The target is a helix-turn-helix protein from Oscillospiraceae, and the sequence used may be a single domain of it.

Target sequence: MVKILLKKVRWEKNWTVTKVSVMSGVSHSMISDIENEKAVPTINVLCAIARGLQVPVTDLFIDTNGIQGSTKTNVDQI

The binder is a 116-residue nanobody, numbered sequentially along its chain rather than by an antibody scheme.

Starting design: EVQLVESGGGLVQAGGSLGLSCSASGLILSILPVGWYRQAPGKQREFVARIFKAGTTEYADTVKGRFTISRDNAKNTVYLQMNSLKPEDTAVYYCSSPDLYDNRYWGQGTLVTVSS

The site centres on a highly charged helical stretch of the target, comprising K7, K8, V9, W11, E12 and K13. It also takes in K3 and L5, the segment from V55 to I62, and the C-terminal end around I78. In the starting design, the binder's CDR2 spans target E12, K13 and the area around D59, while CDR3 faces K3, K7, K8 and W11. Binder P33 in CDR1 and Y37 in the framework also meet target E12.

Nothing was measured in the lab: the structures are predicted, and each effect is judged from the computed interface. Every substitution is in the binder, and each variant is built on, and compared with, the running best.

## Variant 1: D99S/L100I

D99S/L100I, in CDR3, is disfavored by the calculation. Binder D99 originally grazes target K8, while L100 rests against target I78 and hydrogen bonds to K3 through its backbone. The variant cannot be placed on the target with confidence. Losing an acid near lysines could matter, as could the stiffness of a β-branched isoleucine, but the two are not separated. The starting design is kept.

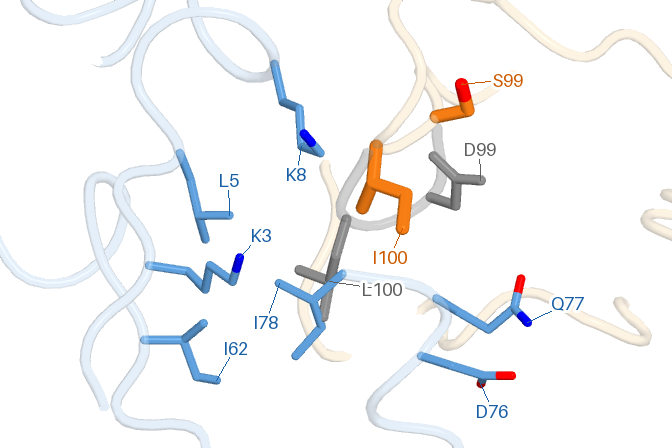
D99S/L100I near target K3, K8 and I78, with old side chains in gray, new ones in orange and target residues in blue. Dashes in these pictures mark polar contacts in a single prediction; the text goes by what most predictions agree on, which may be fewer bonds.

## Variant 2: A54S/T56V

A54S/T56V, in CDR2, is predicted to be beneficial. Serine keeps the alanine's contact with target P56 and its backbone hydrogen bond to D59, and adds a side-chain hydrogen bond to D59. Valine settles against target P56, which threonine only brushed. Binder F52 also gains target V55, although K53 loses its packing with D59.

A hydroxyl beside a carboxylate and a nonpolar group beside a proline ring are both sensible matches, and either may account for the gain. The pair enters the running best.

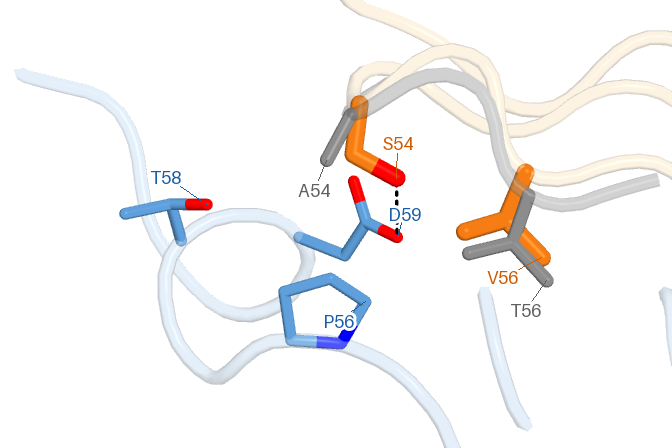
A54S/T56V beside target P56, T58 and D59.

## Variant 3: R50N/S54N

The calculation strongly disfavors R50N/S54N in CDR2, and yields no reliable complex. Binder R50 had formed a salt bridge with target E12, hydrogen bonded to its backbone and lain against K13. Asparagine is shorter and uncharged, so it cannot supply that salt bridge. At 54 it may be too large for the spot serine occupies by target P56 and D59. Either change could be responsible.

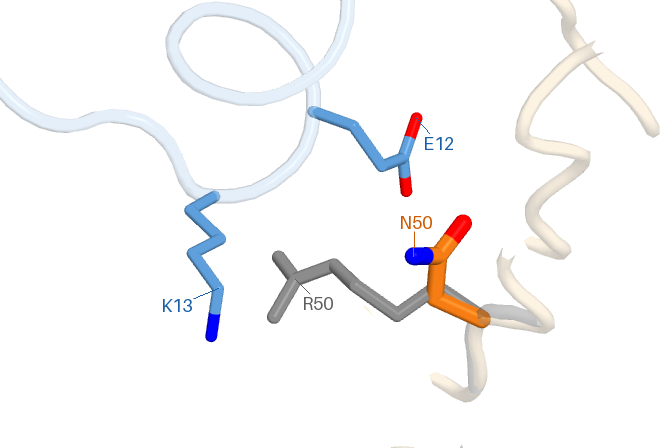
R50N near target E12 and K13, with the variant laid onto the earlier design's pose.

## Variant 4: L100W

L100W, in CDR3, is predicted to be deleterious. The tryptophan gives up leucine's contact with target I78 and spreads over K3, L5, I62 and V75. The backbone hydrogen bond to target K8 passes from binder 101 to 99 and 100, and binder D102 and R104 make new contacts with target K7 and W11. The contacts do not explain the loss, though the loop may be rearranging unfavorably around the large ring. A broader footprint is not necessarily a better one.

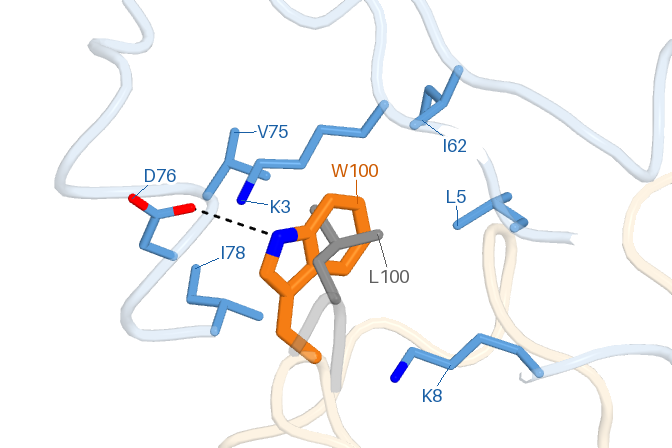
L100W among target K3, L5, I62, V75 and I78.

## Variant 5: G35D

G35D, in CDR1, is strongly disfavored by the calculation. The glycine lies just within reach of target E12, and with aspartate there the model finds no dependable binding mode. The likely problem is a new side chain, negatively charged, crowding the glutamate that binder Y37, R50 and R104 hold.

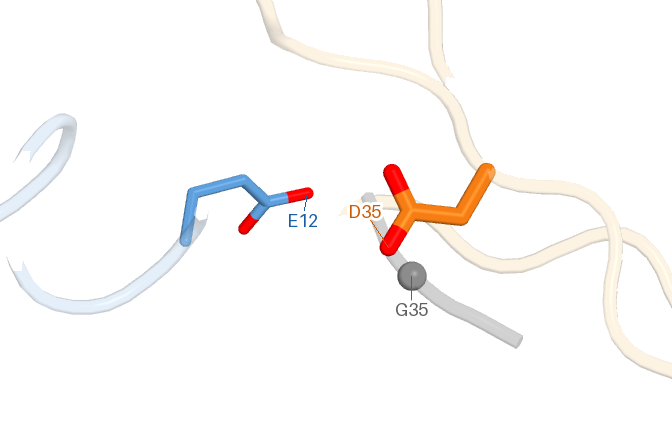
G35D next to target E12.

## Variant 6: G26M/D102M

The prediction for G26M/D102M is deleterious, and the complex becomes uncertain. Binder G26, in CDR1, makes only glancing contact with target Q77, whereas D102, in CDR3, forms salt bridges with target K7 and K8. Methionine cannot pair with those charges, which makes D102M the more obvious suspect, but it is not tested alone.

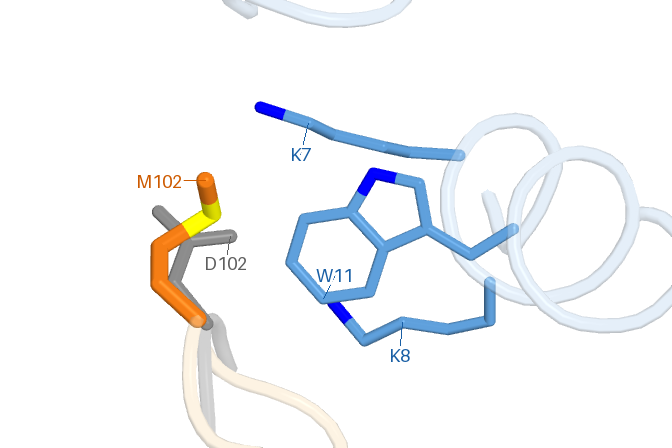
D102M beside target K7, K8 and W11.

## Variant 7: I28T

I28T, in CDR1, is predicted to be neutral. The isoleucine leans on target I78, and the smaller, more polar threonine has no consistent partner. This hydrophobic contact at the target's very end appears to contribute little. The running best keeps I28.

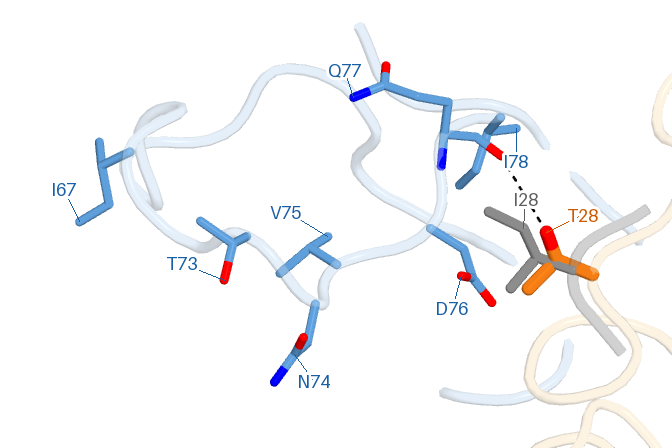
I28T near the target's C-terminal residues, including V75, Q77 and I78.

## Variant 8: S54Y/D102F

S54Y/D102F is predicted to be highly deleterious, with no trustworthy placement of the binder. Tyrosine puts a bulky ring where CDR2's serine fits against target P56 and D59. Phenylalanine removes CDR3's salt bridges to target K7 and K8. Both crowding and lost charge pairing are plausible causes, and the result cannot distinguish them.

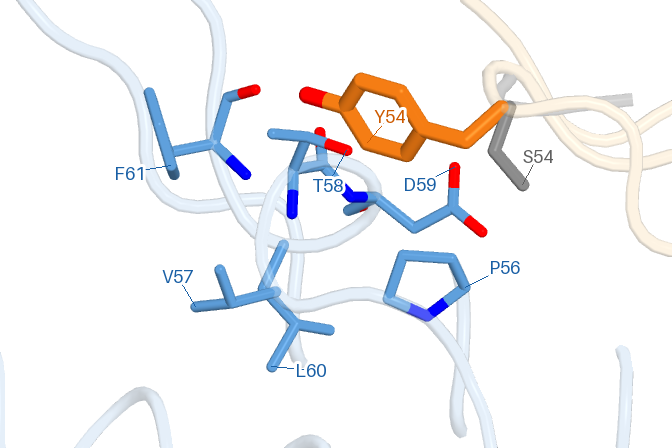
S54Y near target P56, T58 and D59, with the variant laid onto the earlier design's pose.

## Variant 9: Y101M

The calculation is essentially indifferent to Y101M in CDR3. Methionine preserves the backbone hydrogen bond to target K8 and drops the tyrosine's contact with I78. The aromatic ring therefore seems dispensable, and a contact with target I78 is again lost at no evident cost. The substitution is not carried forward.

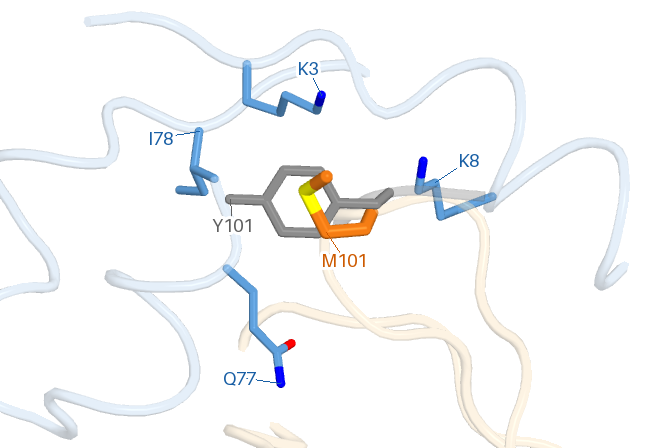
Y101M with target K3, K8 and I78.

## Variant 10: L32N/Y101D

L32N/Y101D is favored by the calculation. In CDR1, L32 had no stable target contact, and the asparagine just reaches target K8. In CDR3, D101 trades the tyrosine's contacts with target K8 and I78 for a salt bridge to K3.

The binder shifts on the target. Its D99 takes over the backbone hydrogen bond to K8, and its K53 regains packing with D59 and bonds to the backbone of F61. Contacts from binder R50, F52 and K53 to target K13, V55 and I62, respectively, are lost. Another acid facing the lysines is an appealing explanation, but L32N and the shift may share the credit. This becomes the running best.

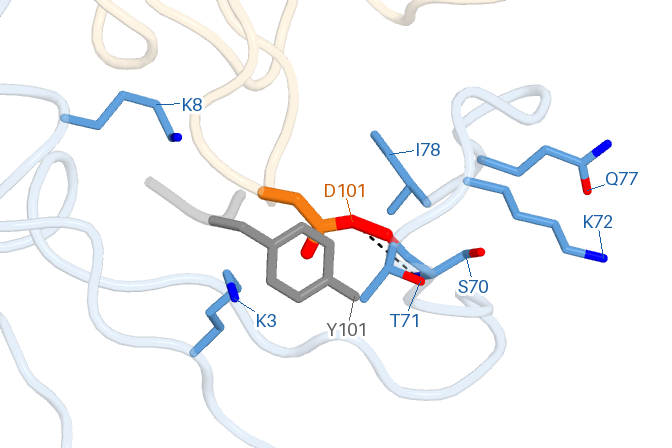
Y101D near target K3, K8 and I78.

## Variant 11: D99E/R104S

D99E/R104S, in CDR3, is heavily disfavored by the calculation and leaves the binding mode unresolved. Binder D99 had bonded to target K8 through its backbone, and R104 had formed a salt bridge with E12. Glutamate keeps the charge at 99, though its extra length could disturb the loop. Serine abolishes the charge at 104, the more evident chemical loss, but neither effect is isolated.

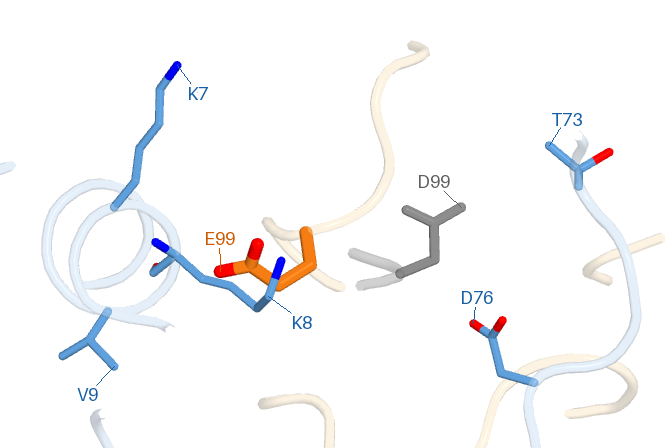
D99E near target K7, K8 and V9, with the variant laid onto the earlier design's pose.

## Variant 12: I28Y/F52I

A large deleterious effect is predicted for I28Y/F52I, for which no credible complex emerges. The ring of binder F52 had covered target V9, E12 and K13, and a shorter, branched isoleucine probably cannot fill that surface. I28 touches only target I78 and tolerated threonine, which points toward F52I. A much larger tyrosine at 28 could still cause trouble of its own.

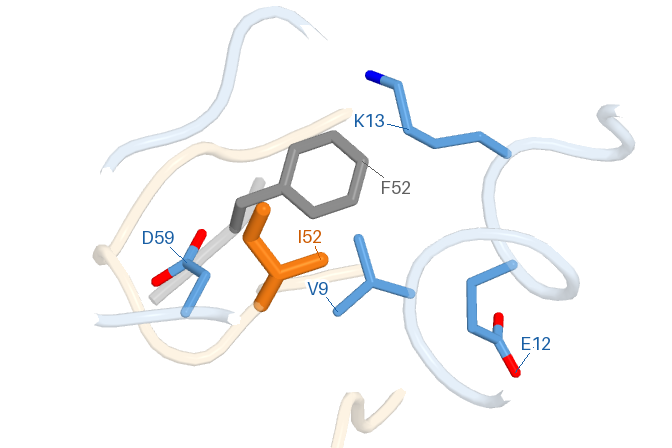
F52I against target V9, E12 and K13.

## Variant 13: S30N/R50S

S30N/R50S is disfavored by the calculation. Position 30, in CDR1, has no lasting target contact before or after. Serine at 50 still touches target E12 and bonds to its backbone, but the salt bridge is gone. Binder P98 and R104 gain contact with target W11, while K53 and D99 lose their backbone hydrogen bonds to D59 and K8. As with R50N, the result fits a preference for a positive charge at 50, although a second substitution accompanies it both times.

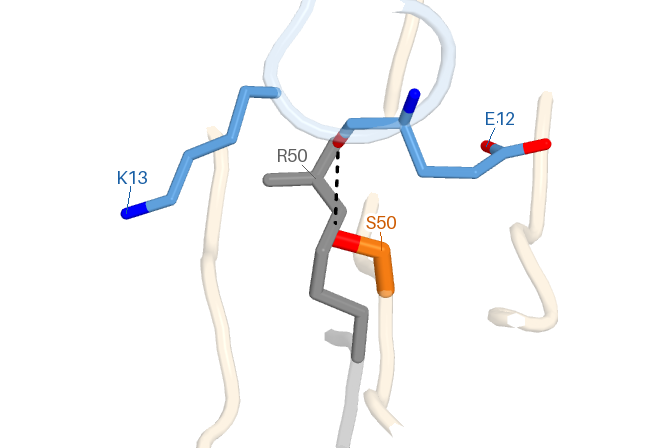
R50S beside target E12 and K13.

## Variant 14: P33S/S54G

P33S/S54G is predicted to be deleterious. In CDR1, serine retains the proline's contact with target E12 but not with K8. In CDR2, glycine keeps the backbone hydrogen bond to target D59, but loses the side-chain bond and the contact with P56.

The binder moves: its K53 gains target I62 but loses its backbone bond to D59, and its P98 leaves K8. Both substitutions reduce contact and add backbone flexibility, so either could loosen the fit.

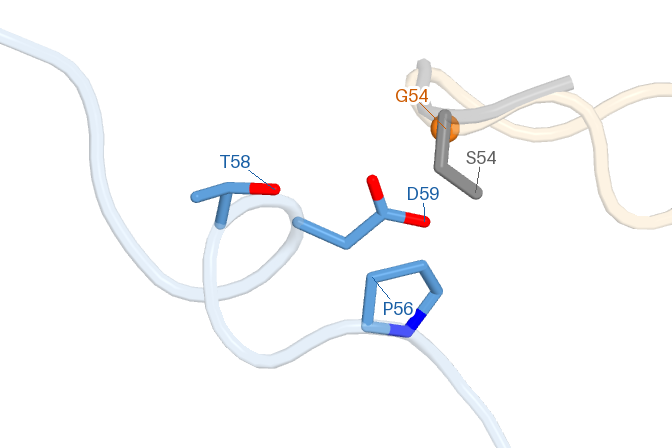
S54G near target P56, T58 and D59.

## Variant 15: P33R/D99Q

The calculation strongly disfavors P33R/D99Q and cannot settle on a complex. Arginine replaces a compact ring lying against target K8 and E12 with a long cation, which may crowd the helix or repel K8. Glutamine removes the charge from binder 99, whose backbone had bonded to K8. Serine, glutamate and glutamine at 99 all appear in disfavored variants, but always with another substitution.

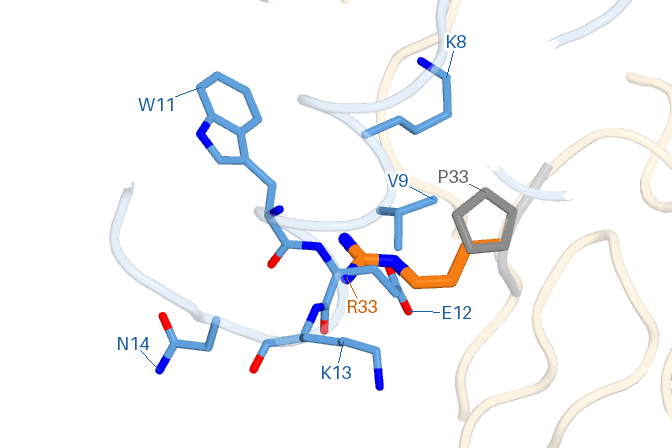
P33R near target K8, V9 and E12, with the variant laid onto the earlier design's pose.

## Variant 16: P98F

P98F, in CDR3, is predicted to be highly beneficial. The proline touched only target K8, whereas phenylalanine lies against K8, W11 and E12. Binder N32 now hydrogen bonds to target K8, P33 reaches V9 and R50 recovers K13, while K53 loses its packing with D59.

The ring probably fills a space bordered by the tryptophan and the aliphatic parts of the two charged side chains, seating the binder more closely on the helix. The gain belongs to this one substitution, which joins the running best.

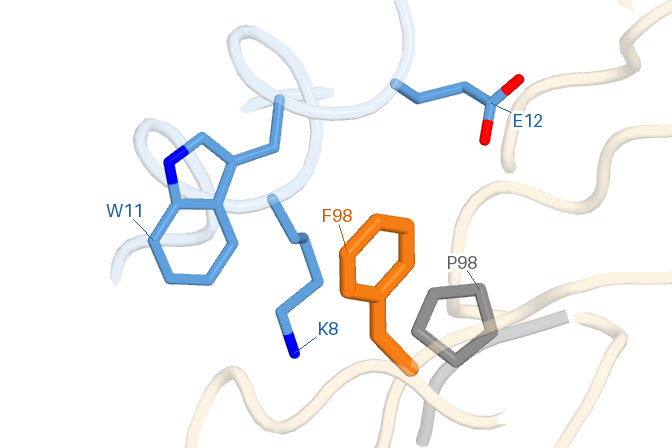
P98F against target K8, W11 and E12.

## Variant 17: P33D

P33D, in CDR1, is strongly disfavored by the calculation, and the binder's placement becomes unreliable. The proline had nestled against target K8, V9 and E12. Aspartate might seem suited to K8, but it also brings a negative charge beside E12 and nonpolar V9. Since the variants with serine and arginine here are disfavored too, proline's compact nonpolar ring or rigid backbone is probably what the position needs.

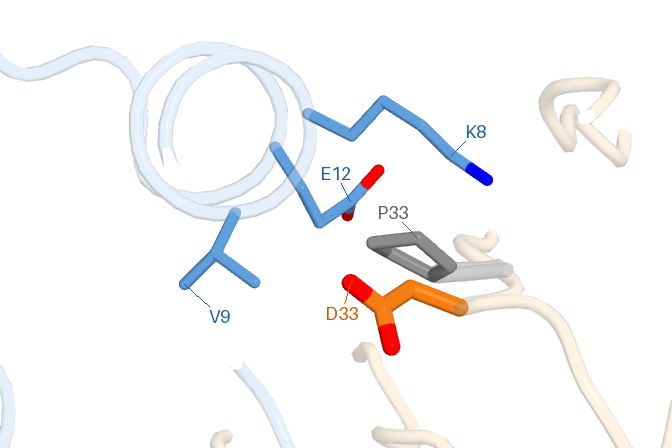
P33D beside target K8, V9 and E12.

## The resulting design

The best design overall is variant 16, which carries L32N/A54S/T56V/P98F/Y101D. The calculation favors it by a wide margin over the start, and its interface is predicted with confidence.

Final design: EVQLVESGGGLVQAGGSLGLSCSASGLILSINPVGWYRQAPGKQREFVARIFKSGVTEYADTVKGRFTISRDNAKNTVYLQMNSLKPEDTAVYYCSSFDLDDNRYWGQGTLVTVSS

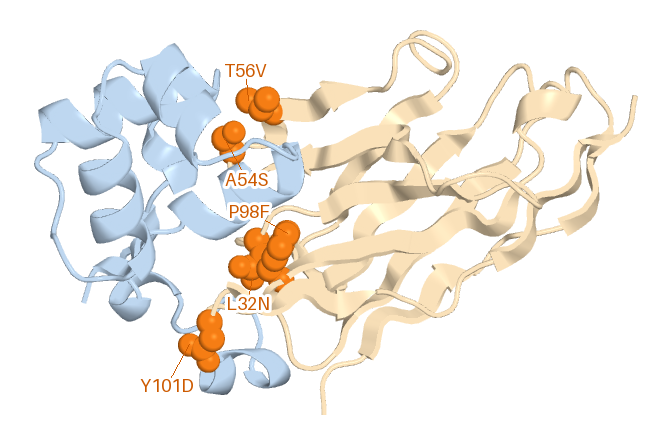
The whole final complex, with the target in pale blue, the binder in pale orange and the side chains that differ from the start as orange spheres.

## What the predictions favor

The predictions favor close, largely nonpolar packing on the target helix from K8 to K13. The clearest evidence is for phenylalanine at binder 98 and proline at 33, with weaker support for the aromatic F52. Around that core, they favor matched charges. Binder R50 and R104, helped by Y37, hold target E12, while binder E58, D101 and D102 pair with target K13, K3 and K8, respectively. Binder N32 and the backbone of D99 also hydrogen bond to K8. The support for these polar positions comes from paired substitutions or, for Y37 and E58, from contacts alone.

At target P56 and D59, the favored combination is a small hydrogen bond donor at binder 54 and a nonpolar valine at 56, alongside K53 bonding to the target backbone. Contacts from binder 28 and 101 to target I78 appear expendable.

The calculations argue against acids at binder 33 or 35, close to target E12, and against tryptophan at 100. Less conclusively, they argue against removing the charges at 50, 102 and 104, replacing D99, or putting either glycine or a larger side chain at 54.